Side-chain chemistry of a minibinder against ribosomal protein uL6

How can a small helical protein cover scattered nonpolar patches while satisfying the charged groups and exposed backbone among them? That was the problem posed by this site on large ribosomal subunit protein uL6 from the Parcubacteria group.

The target sequence: MSRIGKQPVIIPPDVDVEIKETFVIVKGTKGEISVAIPKLVKITKQDNAITVQVENPENHLERSLWGTIQRLLGNAITGVTNGFTKKLLISGVGYRAQMKDKTLVLEVGFTHPLEFAPQEGVTVTVEGTNIILVSGIDKQRVGALASRIRAAKKPEPYKGKGIAYEGEKIQRKAGKQAAGATK

The starting 66-residue binder: GKEKFKKRLEELIEYFKKESKNYYAIKETIEALFEFFEEMLEEGEDVSEEEAINFIKKVFDKKNLQ

Predicted starting complex, target first:
């Protein structure tokens, strides 16, 4: 196994890392995250860095383990120090979001409002009536909840009405206008 | 395609649900590895869905994560 060319994951001074047999616990100012370590991966800690190694680095599947575990450890460190946030934007007349206690309530054209109960490790806030912020220390939990909220009313392809990520480009269907529209 | 692969992945993750006290951490590692395999396919790497699923089963087998 070559150690040359593998970059260590840097541990900031406010982060503590505990290496166990099948997982790594990353502790920081905002909380802690466990990262599961599959077979064929060896984790070592020296001073202020974590080194990830695999048994056969020439094997493309084992290189994916290395890349995956390194990414997860980096995300864990970022999460427990700074956190992650996804921003969602609601577009459409009469569409709105609000918080009722810790429950997100969406009015997006259905007969009844949609409710998203509080989820452990993830905080939802609303700015105004059309900006939803999903935050937490676990990047995947934040992403998963943000994805569920967006899926509740995906952007409509003609006017973009619905819920979208900040900066998301809405794919428009111009051909449908040509196929069925009168001028 | 992609939807089929994602469904097979969800079945694999559910298989681990009763097998490990660290289920959520295992789920997150498997999901991240799946994303990496998707990136490999988009870049033209020769990785089949079957190879990816079998590899994940191999490295998370034997209850070493329970």
């Amino acid at each position: 196994m070559s150690r040359i060319g593998k970059q260590p994951v840097i541990i900031p001074p406010d982060v503590d890392v505990e290496i166990k047999e099948t997982f790594v616990i990353v502790k920081g100012t905002k909380g802690e995250i466990s990262v599961a370590i599959p077979k064929l991966v060896k984790i070592t800690k020296q001073d202020n860095a974590i080194t990830v190694q695999v048994e056969n680095p020439e094997n493309h599947l084992e290189r994916s383990l290395w890349g995956t575990i390194q990414r997860l450890l980096g995300n864990a460190i970022t999460g427990v120090t700074n956190g992650f946030t996804k921003k969602l934007l609601i577009s459409g007349v009469g569409y709105r979001a609000q918080m009722k206690d810790k429950t997100l309530v969406l009015e997006v054209g259905f007969t009844h409002p949609l409710e998203f109960a509080p989820q452990e490790g993830v905080t939802v806030t609303v700015e105004g009536t059309n900006i939803i912020l999903v935050s937490g220390i676990d990047k995947q939990r934040v992403g998963a909840l943000a994805s569920r909220i967006r899926a509740a009313k995906k952007p409509e392809p003609y006017k973009g009405k619905g819920i979208a990520y900040e900066g998301e480009k809405i794919q428009r269907k111009a051909g449908k206008q040509a196929a069925g529209a009168t001028k | 395609g992609k939807e089929k692969f994602k469904k097979r992945l969800e079945e694999l993750i559910e298989y681990f649900k009763k097998e490990s006290k660290n289920y959520y951490a295992i789920k997150e590692t498997i999901e991240a590895l799946f994303e990496f395999f998707e990136e490999m396919l988009e870049e033209g790497e020769d990785v089949s869905e079957e190879e990816a699923i079998n590899f994940i089963k191999k490295v998370f087998d034997k209850k070493n994560l329970q």

All structures were computed, and the effect of each replacement was judged from the predicted interface, with nothing measured. Each variant was made by replacing binder residues in the parent, the best design up to that point.

1. Thr29Ile/Met40Thr altered the binder's second helix, where Thr29 hydrogen-bonded to the backbone of target Ala36 and touched target Leu72, while Met40 rested on target His60. The pair was predicted to destabilize the complex greatly. No reliable binding arrangement emerged, possibly because isoleucine lacks threonine's hydrogen-bonding hydroxyl.

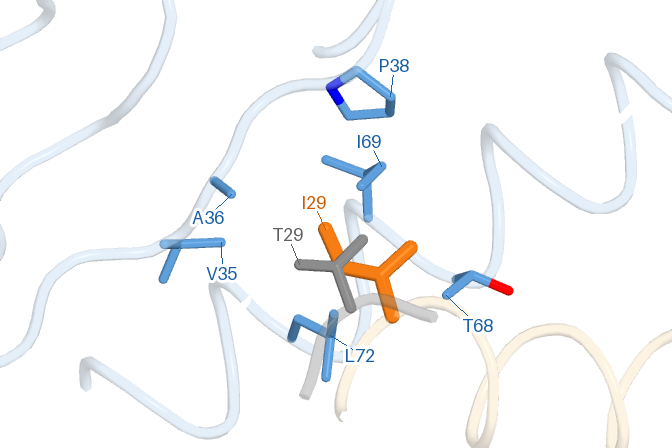
Thr29Ile near target Ala36 and Leu72, with the old side chain gray, the new one orange and target residues blue. Here and below, any dashes link polar atoms that lie close in one sampled model; the text follows the consensus of the predictions, so the two can differ.

2. In Ile26Glu/Lys62Leu, the original isoleucine grazed target Ala36, and the lysine had no lasting partner. The prediction was a large destabilization, with the binder's placement uncertain. A charge at position 26 may have been costly to shield from water.

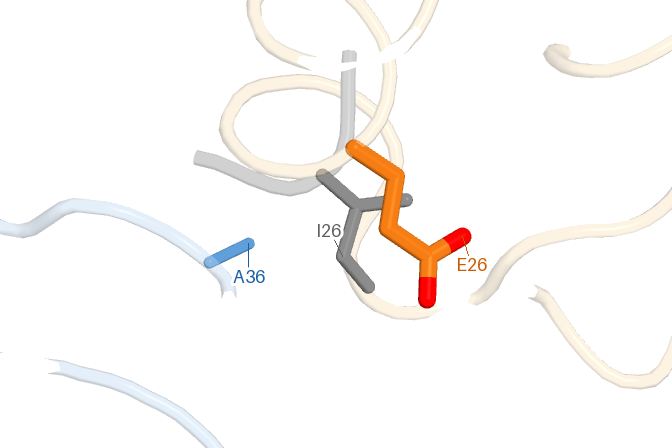
Ile26Glu beside target Ala36.

3. Phe36Asp/Glu49Lys/Asn64Phe replaced a ring lying on target Ser64 and Gly67, a glutamate without steady target contact, and an asparagine against target Lys39. The modelled complex was severely destabilized. Without a dependable structure, the contacts could not show which replacement was responsible.

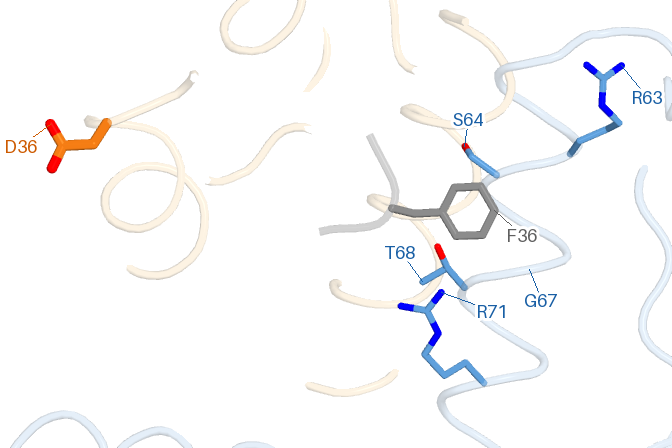
Phe36Asp overlaid on the parent's pose, near target Ser64, Gly67, Thr68 and Arg71.

4. Asn22Gln/Ala32Asn/Leu65Tyr changed residues touching target Phe23, Leu72 and Thr22, respectively. Predicted stability was essentially unchanged, and the starting design remained the parent. The new tyrosine lay against target Thr22 and Phe23 and hydrogen-bonded to the backbone of target Ile37. Salt bridges formed to target Arg71 and Lys39, but hydrogen bonds to target Arg141 and Gln140 disappeared, so gains and losses may have cancelled.

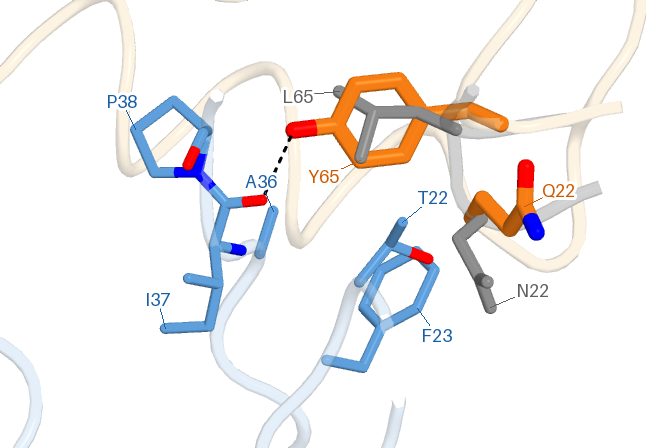
Leu65Tyr and Asn22Gln with target Thr22, Phe23 and Ile37.

5. Before Leu33Phe/Phe36Asp/Lys63Pro, the leucine contacted target Ser64, Leu65 and Thr68, the phenylalanine covered target Ser64 and Gly67, and the lysine had no regular partner. This variant was predicted to stabilize the complex and became the parent. Binder Phe33 lay on target Ser64 and Leu65, while binder Asp36 gained a hydrogen bond to target Thr68 and a salt bridge with target Arg71. The proline only skimmed the target, and binder Glu45 gained a hydrogen bond to target His60. A carboxylate plausibly suited its polar neighbors, although Phe36Asp had also appeared in variant 3, so the accompanying replacements mattered.

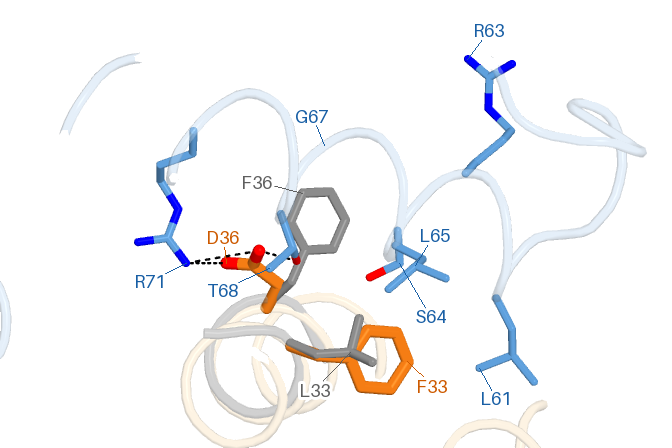
Phe36Asp and Leu33Phe with target Ser64, Leu65, Thr68 and Arg71.

6. Glu31Tyr/Val59Gln replaced a glutamate brushing target Gln140 and a valine nestled against target Pro38, Lys39 and Leu40, its backbone hydrogen-bonded to that lysine's backbone. Strong destabilization was predicted, and no trustworthy docking remained. Glutamine may have been too long and polar for the valine's niche.

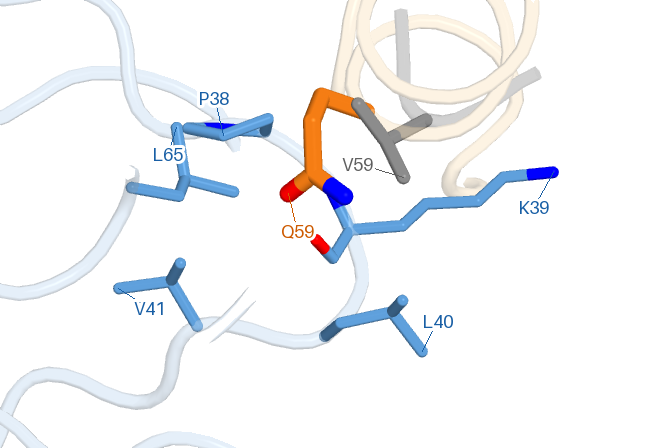
Val59Gln overlaid on the parent's pose, near target Pro38, Lys39 and Leu40.

7. Glu28Gln/Thr29Ile/Phe33Ile changed a glutamate touching target Gln140 near the like-charged Asp138, the threonine bonded to target Ala36, and the ring on target Ser64 and Leu65. Together they were predicted to destabilize the complex sharply. The binder had no clear placement. Any relief of charge repulsion was apparently outweighed, and suspicion again fell on Thr29Ile, though it was not tested alone.

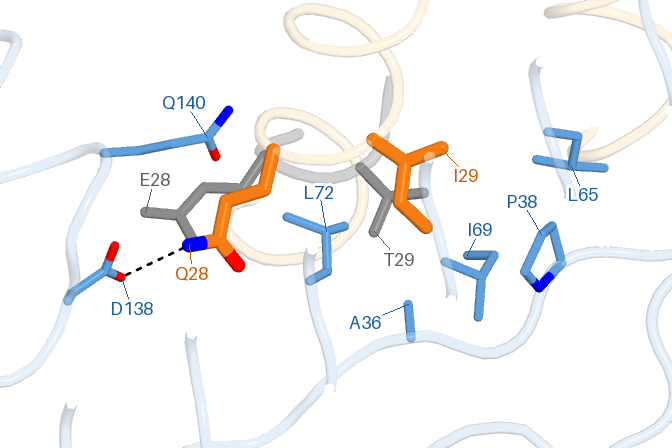
Thr29Ile and Glu28Gln with target Ala36, Leu72, Asp138 and Gln140.

8. In Ala25Tyr/Pro63Tyr, the alanine had sat against target Ser34 and Ala36, and the proline had grazed target Thr22 and Lys39. Computed stability fell steeply, leaving no credible arrangement. Tyrosine at position 25 was perhaps too bulky beside the target strand.

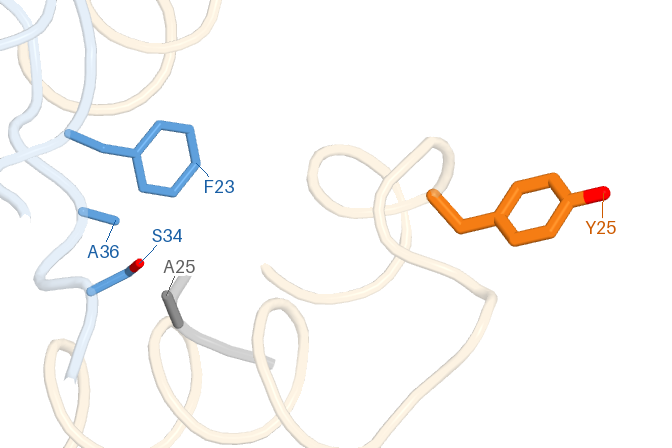
Ala25Tyr overlaid on the parent's pose, near target Phe23, Ser34 and Ala36.

9. Glu51Val/Phe55Leu altered the third helix, where the glutamate brushed target Leu61 and the phenylalanine spanned target Leu40, Leu61, Glu62 and Leu65. The model predicted a much less stable complex. Both new side chains contacted only target Leu61, and the binder shifted, losing contacts with target Phe23, Ala36 and His60. Leucine probably could not cover the largely nonpolar patch that the ring had filled.

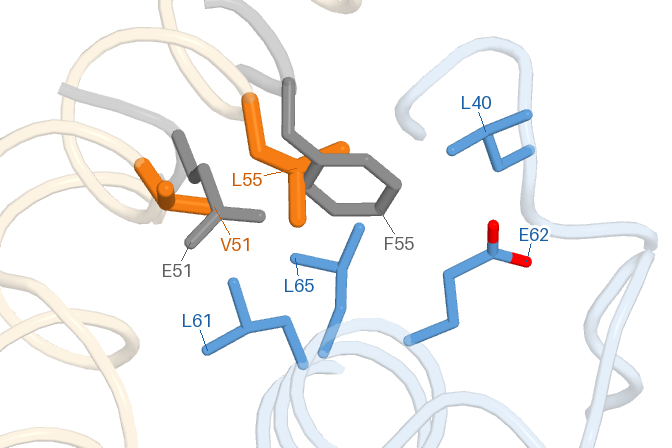
Phe55Leu and Glu51Val with target Leu40, Leu61, Glu62 and Leu65.

10. Tyr24Glu/Phe33Leu/Val59Ile replaced a tyrosine that leaned on and hydrogen-bonded to target Arg141, the ring on target Ser64 and Leu65, and the valine against target Pro38 through Leu40. Major destabilization was predicted, with no dependable pose. Since the starting design had accommodated leucine at position 33, losing the tyrosine or crowding the valine's niche seemed likelier causes.

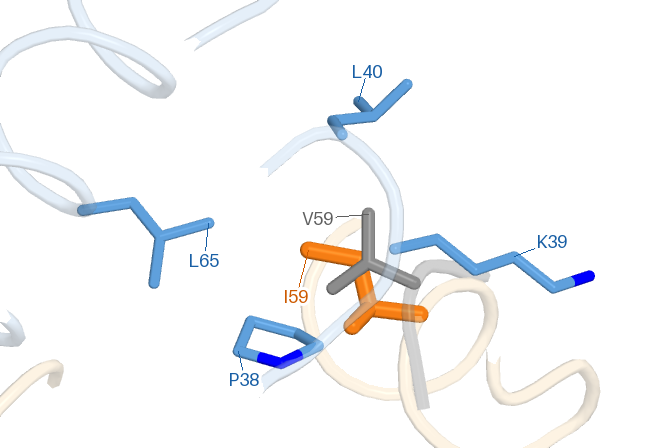
Val59Ile overlaid on the parent's pose, near target Pro38, Lys39 and Leu40.

11. Glu35Arg/Ala52Leu/Phe60Leu changed residues that, respectively, grazed target Arg71, grazed target Leu61, and lay on target Ala36 and Pro38. The variant was predicted to destabilize the complex. Binder Leu52 settled against target Leu61, but binder Leu60 had no steady partner, and the arginine only brushed target Gln140. The hydrogen bond to target Arg141 also vanished. The added packing apparently could not repay these losses.

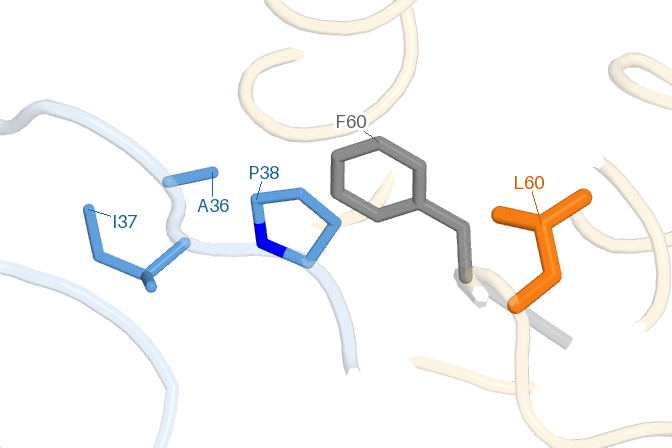
Phe60Leu with target Ala36, Ile37 and Pro38.

12. In Ala25Asp/Ile26Gly/Ala52Asp, binder Ala25 had touched target Ser34 and Ala36, the isoleucine had also met target Ala36, and binder Ala52 had skimmed target Leu61. The computed complex was heavily destabilized and its geometry uncertain. Carboxylates may have suited these close surfaces poorly, and glycine may have loosened the helix.

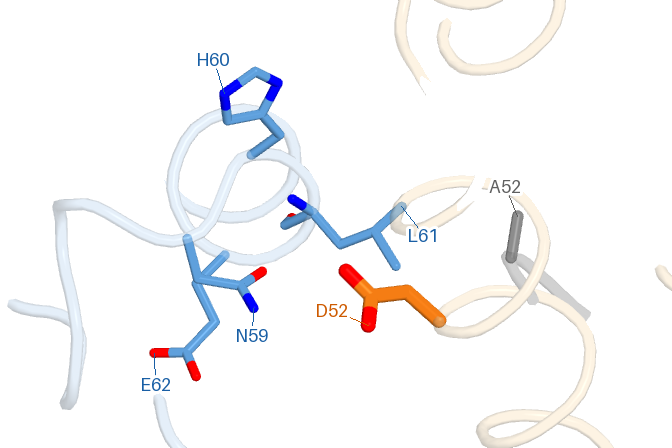
Ala52Asp overlaid on the parent's pose, near target His60, Leu61 and Glu62.

13. Glu28Tyr/Pro63Arg replaced the glutamate beside target Asp138 and Gln140 and the proline skimming target Thr22 and Lys39. A large loss of stability was predicted, with no convincing placement. Removing the like charge again brought no net benefit, and the contacts left the cause unexplained.

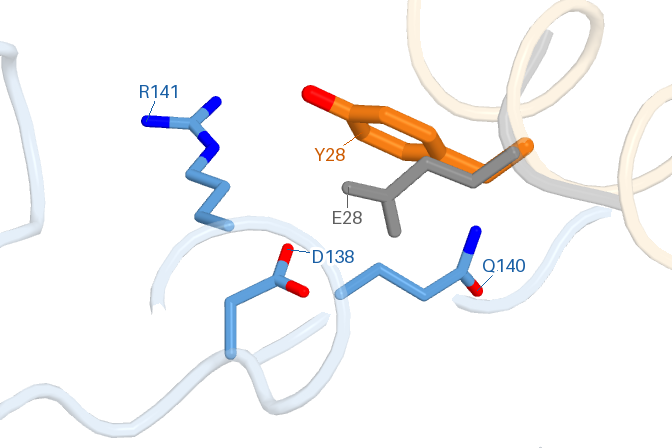
Glu28Tyr overlaid on the parent's pose, near target Asp138, Gln140 and Arg141.

14. Ile56Met/Lys58Leu changed residues in marginal contact with target Leu65 and Lys39, respectively. It was predicted to destabilize the complex greatly, and no reliable pose emerged. Such light contacts did not explain this, though the binder's own packing may have suffered.

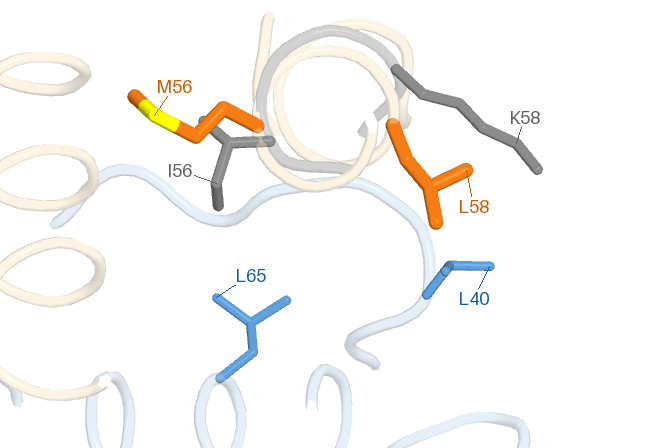
Lys58Leu and Ile56Met overlaid on the parent's pose, near target Leu40 and Leu65.

15. Ala25Pro/Asn64Phe replaced the alanine on target Ser34 and Ala36 and a loop asparagine that by then had no steady partner. The prediction was a more stable complex, and this variant became the parent. Proline kept the alanine's contacts, while phenylalanine reached target Thr22, Ile37 and Pro38. The ring plausibly buried more nonpolar surface, and proline may have steadied the start of its helix. Neither was tested alone, and Asn64Phe had not rescued variant 3.

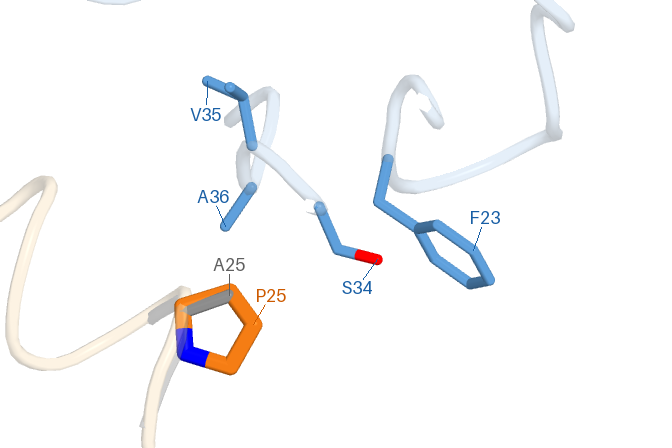
Ala25Pro with target Phe23, Ser34, Val35 and Ala36.

16. In Pro25Ile/Lys62Glu, the proline had rested on target Ser34 and Ala36, and the lysine had lacked lasting contact. Destabilization was predicted, so the parent was kept. Isoleucine additionally reached target Phe23 and Val35, while glutamate grazed target Lys39. Broader contact did not suffice, perhaps because proline's compact, rigid shape mattered more.

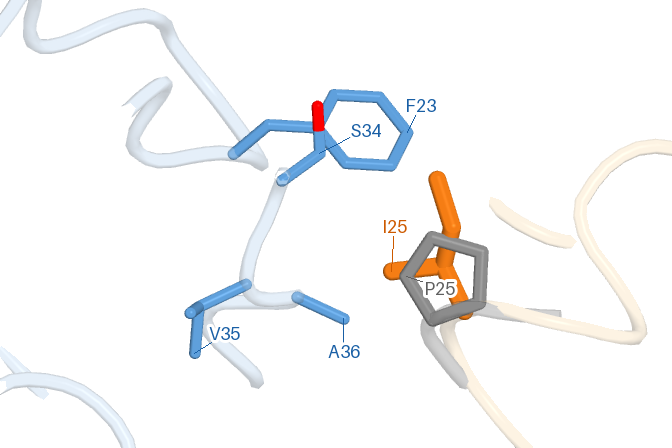
Pro25Ile with target Phe23, Ser34, Val35 and Ala36.

The best design was variant 15, carrying Ala25Pro/Leu33Phe/Phe36Asp/Lys63Pro/Asn64Phe. Its interface was modelled with confidence, and its complex was predicted to be far more stable than the starting one.

Its sequence: GKEKFKKRLEELIEYFKKESKNYYPIKETIEAFFEDFEEMLEEGEDVSEEEAINFIKKVFDKPFLQ

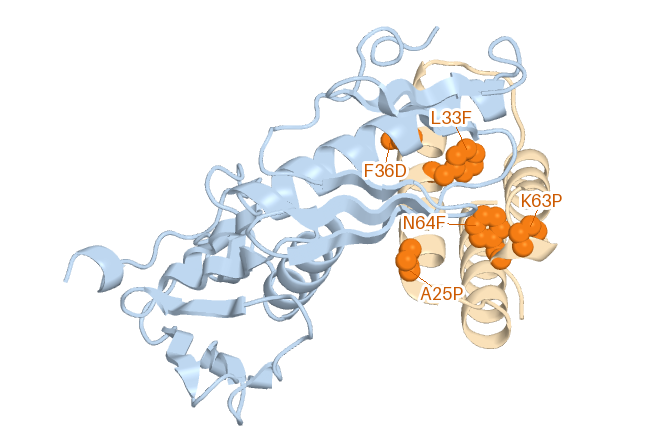
The final complex, with the target pale blue, the binder pale orange and side chains that differ from the start as orange spheres.

The predictions favored aromatic rings on the target's nonpolar patches: binder Phe55 among target Leu40, Leu61 and Leu65, binder Phe33 on target Leu65, and binder Phe60 and Phe64 around target Pro38. Close approaches favored compact side chains, with binder Pro25 against the strand and binder Val59 pairing its backbone with that of target Lys39.

The favored polar groups had specific partners: binder Tyr24 with target Arg141, binder Thr29 with the backbone of target Ala36, and binder Asp36 with target Thr68 and Arg71. The binder's acidic Glu35 and Asp61 added salt bridges to target Arg71 and Lys39.

Because replacements always came in groups, these preferences remained inferences. Within that limit, the predictions argued against shrinking the binder's rings at positions 55 and 60, enlarging Val59, placing bulk or charge at position 25, replacing Ile26 or Glu28, and giving up the hydroxyl-bearing side chains at positions 24 and 29.